A binder at this site on glutaredoxin-1 from Neocopepoda faces a mixed chemical problem. Charged and hydrophobic side chains lie close together across helices and a short stretch of strand, so covering the greasy parts risks burying polar groups without partners. The binder here was a nanobody, numbered sequentially along its chain rather than by an antibody scheme.

Target sequence: MTNKDKSYVEGQIKSKKVFVISKTYCPFATKAKDVLKKYDISPENIEILEIDGSEFCEEIQDYMKSLTGARTVPRVFIGGECIGGGSETESLHKSKKLEPMLKNVGAI

Starting nanobody: EVQLVESGGGLVQTGDSLRLSCAASGSDISLYAMAWFRQAPGKQRELVARVNTYGITNYADFAKVRFTISRDTAKQTVYLQMSSLRPEDTAVYYCAVLKKTDHYWGQGTQVTVSS

All structures and changes in binding described here were computed, and none was checked by experiment. Each step was made on the baseline, the best design up to that point.

## Step 1: Asn52Leu

Asn52, in the binder's CDR2, only grazed the target's Glu81, Cys82 and Ile83. Asn52Leu presumably made the binder superior to the starting design, and it became the baseline. Leucine packed against target Glu81 and Ile83, suggesting that this spot suited a hydrocarbon better than an amide.

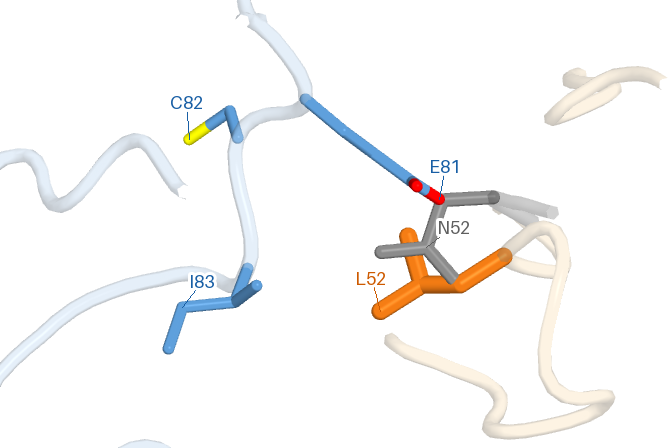
Asn52Leu beside target Glu81, Cys82 and Ile83, with the old side chain gray, the new one orange and target residues blue. In every panel, a dashed line is a polar contact in that particular model; some don't hold up in repeat predictions, and the text doesn't count them.

## Step 2: Thr101Ser

Thr101, in CDR3, rested against the target's helical residues Glu10, Ile13, Lys14 and Leu67. With Thr101Ser in place, the target was predicted to be engaged far worse, so threonine stayed. The variant could not be placed reliably on the target. Serine lacks only a methyl group, which probably supplied important packing.

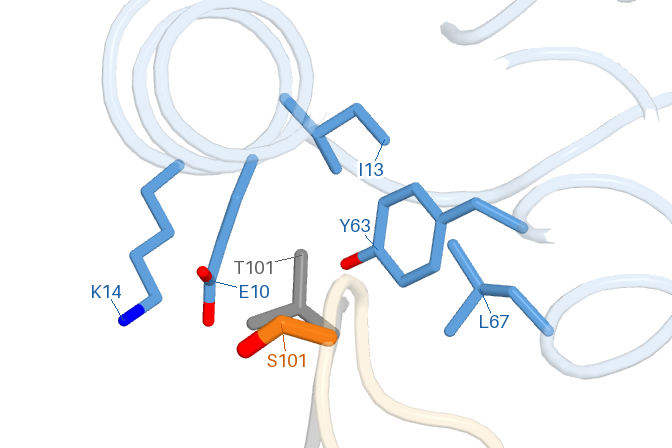
Thr101Ser, laid onto the earlier pose, with target Glu10, Ile13, Lys14 and Leu67.

## Step 3: Thr53Trp + Tyr54Asn

In CDR2, Thr53 hydrogen-bonded to target Glu81 through both backbone and side chain, while Tyr54 lay against target Met101 and Asn104, hydrogen-bonding to the latter. In this variant, predicted recognition was much poorer, and the pair was dropped. No dependable binding mode emerged. Tryptophan may have crowded Glu81, though the two effects could not be separated.

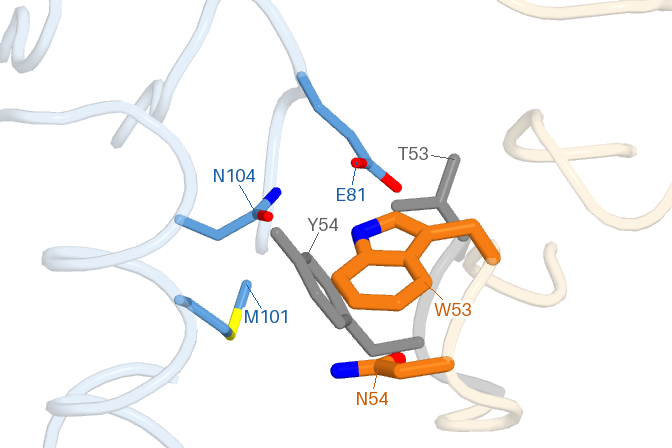
Thr53Trp + Tyr54Asn, laid onto the earlier pose, with target Glu81, Met101 and Asn104.

## Step 4: Ala33Leu + Thr53Arg

Ala33 in CDR1 brushed target Glu81, the hydrogen-bond partner of the binder's Thr53. These substitutions presumably left the binder far inferior to the baseline and were discarded. The complex was too uncertain to interpret. Arginine offered a complementary charge, but two larger side chains may not have fitted around the glutamate.

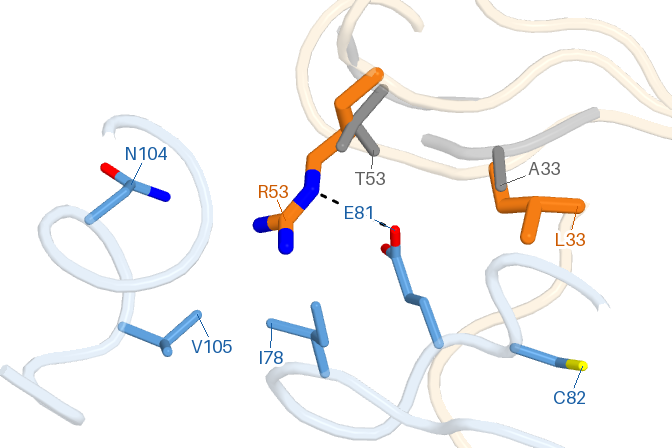
Ala33Leu + Thr53Arg near target Glu81, Cys82 and Asn104.

## Step 5: Tyr54Ser + Asn58Gln

The binder's Tyr54 contacted target Met101 and Asn104, while Asn58, also in CDR2, skimmed target Cys82, Ile83, Gly84 and Glu88. With both replaced, modelled engagement improved, and the pair entered the baseline. Gln58 hydrogen-bonded to the backbone of target Ile83, presumably thanks to its extra methylene. That may have outweighed the losses: Ser54 hardly reached target Met101, and the binder's Leu52 stopped packing on Ile83.

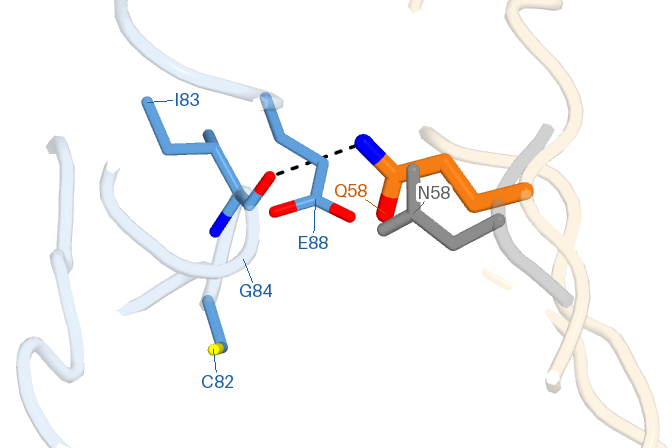
Asn58Gln beside target Cys82, Ile83, Gly84 and Glu88.

## Step 6: Arg50Met + His103Phe

Arg50 in CDR2 hydrogen-bonded to the backbone of target Thr68 and packed on Cys82, despite the like charge of target Arg75 nearby. His103 in CDR3 packed on target Leu67 and bonded to its backbone. Predicted recognition by the variant was far poorer, and both original residues stayed. No trustworthy pose was found, perhaps because neither new side chain could donate a hydrogen bond.

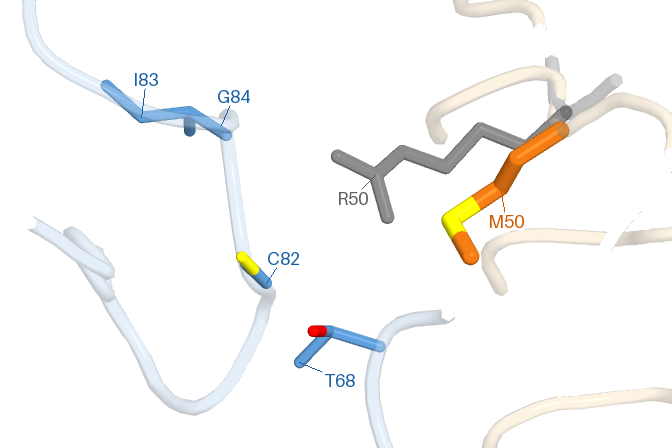
Arg50Met near target Thr68, Cys82, Ile83 and Gly84.

## Step 7: Arg50His + Leu52Ile

The binder's Arg50 still reached target Thr68 and Cys82, and Leu52 leaned on target Glu81. This pair presumably made binding far inferior and was set aside. Its position on the target was unresolved. Histidine's shorter reach or isoleucine's different branching could have been responsible.

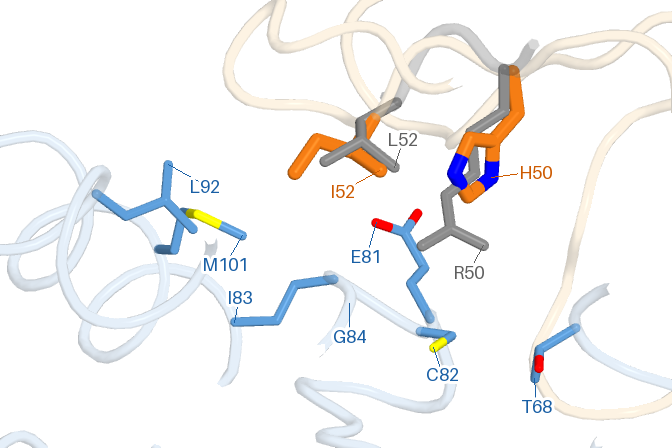
Arg50His + Leu52Ile among target Thr68, Glu81, Cys82 and Ile83.

## Step 8: Leu52Tyr + Thr53Ala

Both of these CDR2 residues packed on target Glu81, with Thr53 adding hydrogen bonds. With the substitutions in place, predicted engagement was much worse, and the baseline stood. No credible complex was obtained. Alanine removed a hydroxyl that bonded to Glu81, while tyrosine added one that may have lacked a partner.

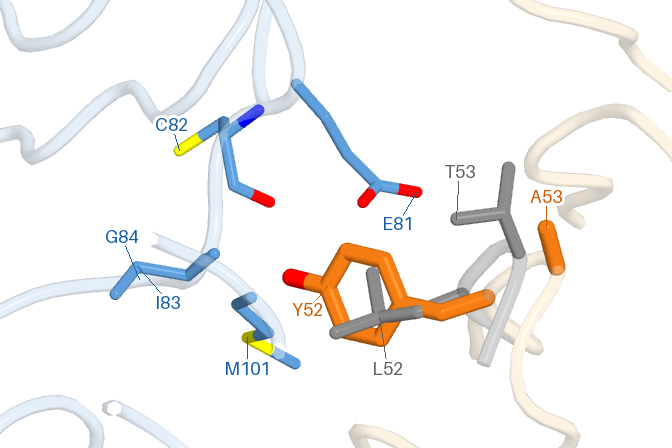
Leu52Tyr + Thr53Ala, laid onto the earlier pose, with target Glu81, Ile83 and Met101.

## Step 9: Thr101Tyr

The binder's Thr101 sat against target Glu10, Ile13 and Lys14. In the Thr101Tyr variant, computed recognition was far poorer, so threonine was kept. The binder found no well-defined placement. Taken with the serine result, this suggested a snug space that a small residue underfilled and a ring overfilled.

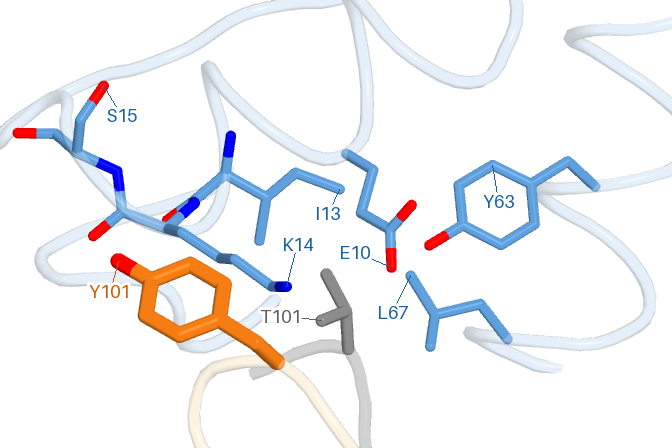
Thr101Tyr, laid onto the earlier pose, with target Glu10, Ile13, Lys14 and Leu67.

## Step 10: Thr53Ser + Thr57Pro

Thr53 packed on and bonded to target Glu81, whereas Thr57, further along CDR2, had no lasting target contact. The pair presumably made the binder superior to the baseline and was carried forward. Ser53 kept both hydrogen bonds, and the binder's Ala33 gained packing and a backbone hydrogen bond to Glu81, although framework Phe37 lost its packing on target Thr68. Removing a methyl may have let Glu81 settle closer. Pro57 made no steady contact but could have stiffened the loop.

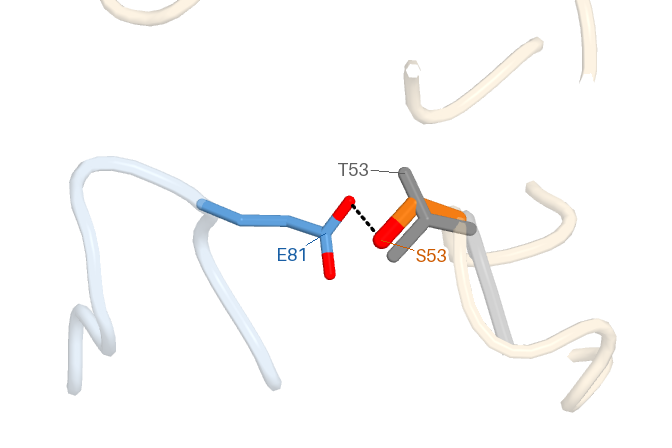
Thr53Ser beside target Glu81.

## Step 11: Arg50Ser

The binder's Arg50 now bonded to the backbones of target Thr68 and Cys82, still near target Arg75. With Arg50Ser in place, the target was predicted to be engaged worse, and arginine remained. Serine made no consistent contact. The long side chain's hydrogen bonds and packing were apparently worth more than relief from charge repulsion.

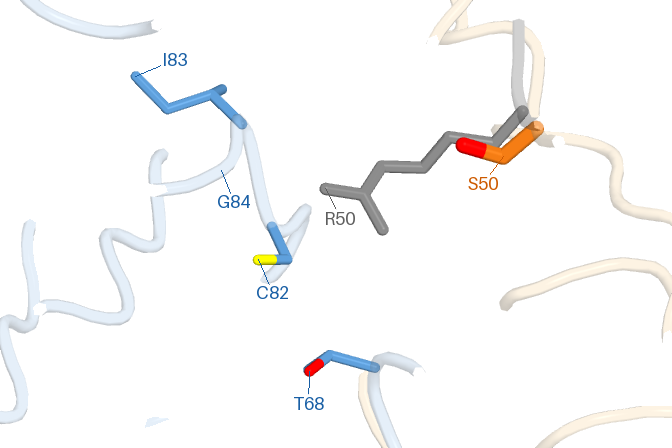
Arg50Ser near target Thr68, Cys82, Ile83 and Gly84.

## Step 12: Leu52Phe + Thr101Val

The binder's Leu52 packed on target Glu81 and Ile83, and Thr101 on target Glu10, Ile13, Lys14 and Leu67. In this variant, predicted recognition was better, making it the baseline. Phe52 kept leucine's contacts and also reached target Met101. Val101, shaped much like threonine, kept the same neighbours, and the binder's Lys100 gained packing on target Lys14. Broader hydrophobic contact plausibly helped, though neither substitution was tested alone. Meanwhile, the binder's Arg50 left target Thr68 and Arg75, and its Ile56 left target Leu92.

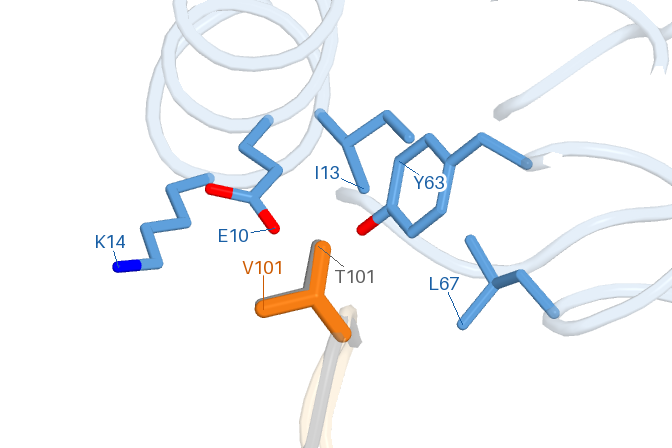
Thr101Val among target Glu10, Ile13, Lys14 and Leu67.

## Step 13: Ala33Ser + Arg50Gly

The binder's Ala33 packed on target Glu81 and bonded to it through the backbone, while Arg50 bonded to the backbone of target Cys82. The pair presumably made the binder far inferior and was rejected. The pose shifted, leaving Ser33 just grazing Cys82 and Gly50 without steady contact. The binder's Phe52 slid from target Glu81 and Met101 to Cys82 and Gly84, Ser53 lost its backbone bond to Glu81, and framework Leu47 met target Gly69. The replaced residues had probably helped hold the binder in register.

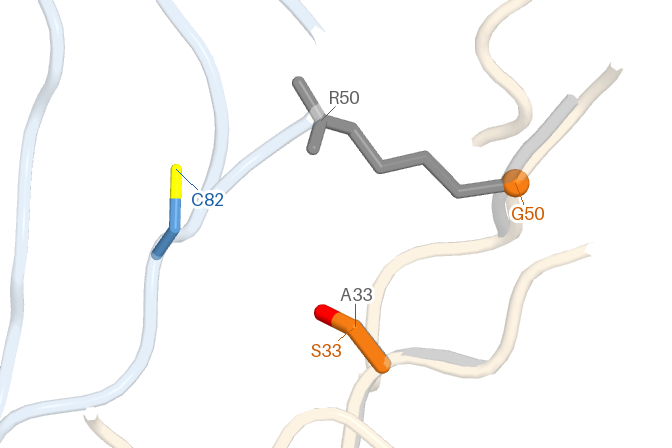
Ala33Ser + Arg50Gly near target Cys82, with the old binder laid onto the new pose.

## Step 14: Ala33Glu + Ser53Tyr

The binder's Ala33 and Ser53 both hydrogen-bonded to target Glu81. With these substitutions, modelled engagement was far worse, and neither was kept. No reliable pose emerged. A second carboxylate would probably repel Glu81, and tyrosine was likely too long to reproduce serine's bond.

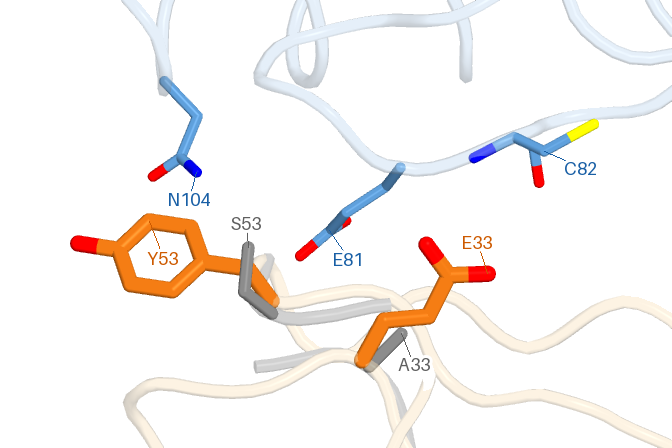
Ala33Glu + Ser53Tyr, laid onto the earlier pose, with target Glu81, Cys82 and Asn104.

## Step 15: Ser54Tyr + Gln58Asn

This pair restored two starting residues, replacing Ser54, which packed on target Asn104, and Gln58, which bonded to the backbone of target Ile83. Predicted recognition was much poorer, and the baseline held. Asn58 made no steady contact. Tyr54 packed on target Met101, but the binder's Phe52 and Ile56 lost that residue, and Arg50 lost its bond to target Cys82. Tyrosine may have displaced its neighbours while asparagine fell short of the strand.

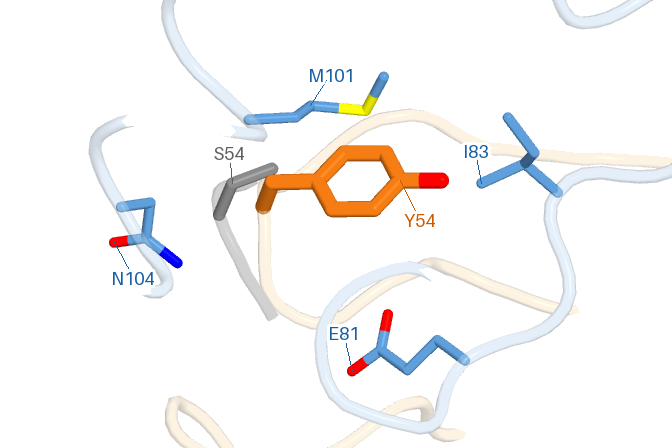
Ser54Tyr near target Glu81, Ile83, Met101 and Asn104.

## Step 16: Phe52Arg + Ile56Thr

In CDR2, Phe52 covered target Glu81, Ile83 and Met101, and Ile56 covered target Lys97, Pro100 and Met101. The pair presumably left the binder far inferior and was not adopted. The modelled complex was unreliable, possibly because both substitutions put polar groups on a largely hydrophobic patch.

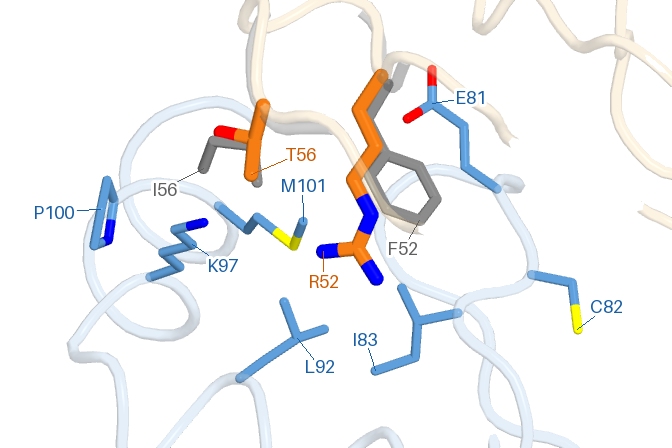
Phe52Arg + Ile56Thr, laid onto the earlier pose, with target Glu81, Ile83, Lys97, Pro100 and Met101.

## Step 17: Pro57Ser + Val101Met

The binder's Pro57 lightly touched target Lys97, and Val101 nestled among target Glu10, Ile13, Lys14 and Leu67. With both replaced, predicted engagement was far worse, so the baseline was retained. No convincing placement was found. Methionine may have been too long, and serine may have loosened CDR2.

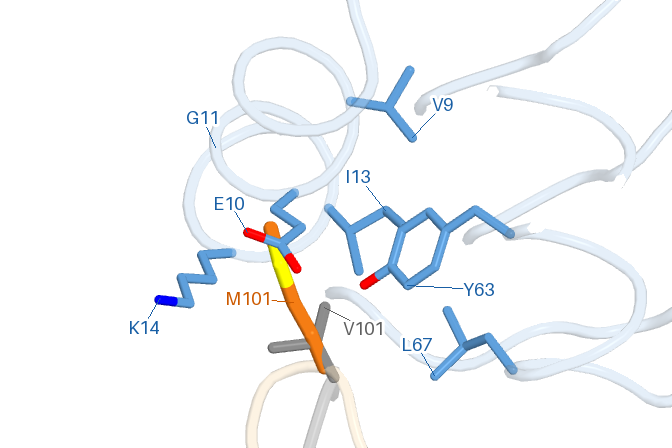
Val101Met, laid onto the earlier pose, with target Glu10, Ile13, Lys14 and Leu67.

## The final design

The best design came from step 12 and differed from the start by Asn52Phe + Thr53Ser + Tyr54Ser + Thr57Pro + Asn58Gln + Thr101Val. It was predicted to bind far better than the starting nanobody, through a confidently modelled interface.

Final nanobody: EVQLVESGGGLVQTGDSLRLSCAASGSDISLYAMAWFRQAPGKQRELVARVFSSGIPQYADFAKVRFTISRDTAKQTVYLQMSSLRPEDTAVYYCAVLKKVDHYWGQGTQVTVSS

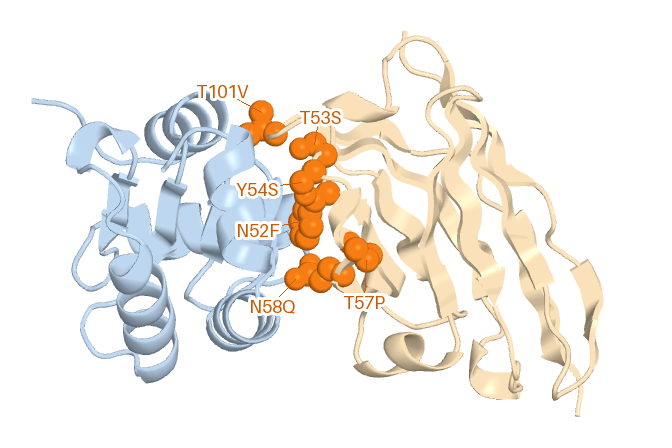
The final complex, with the target pale blue, the binder pale orange and side chains that differ from the start as orange spheres.

## What this target wants from a binder

Around target Glu81, the predictions favored small residues: alanine at binder position 33 and a short hydroxyl side chain at 53. They also favored long hydrogen-bond donors, Arg50 and Gln58, reaching the backbone of target Cys82 and Ile83. Hydrophobic Phe52 and Ile56 shared target Met101, with a small Ser54 and Pro57 alongside.

In CDR3, the predictions favored a compact, β-branched valine or threonine at 101, against target Glu10, Ile13, Lys14 and Leu67. The binder's Lys100 bonded to the backbone of target Lys14, and His103 packed on target Leu67.

They disfavored shortening Arg50 and putting serine or tyrosine at 101, each tested singly. Less certainly, because the evidence came from paired substitutions, they argued against bulk or charge at 33 and 53, methionine at 101, and polar side chains at 52 and 56.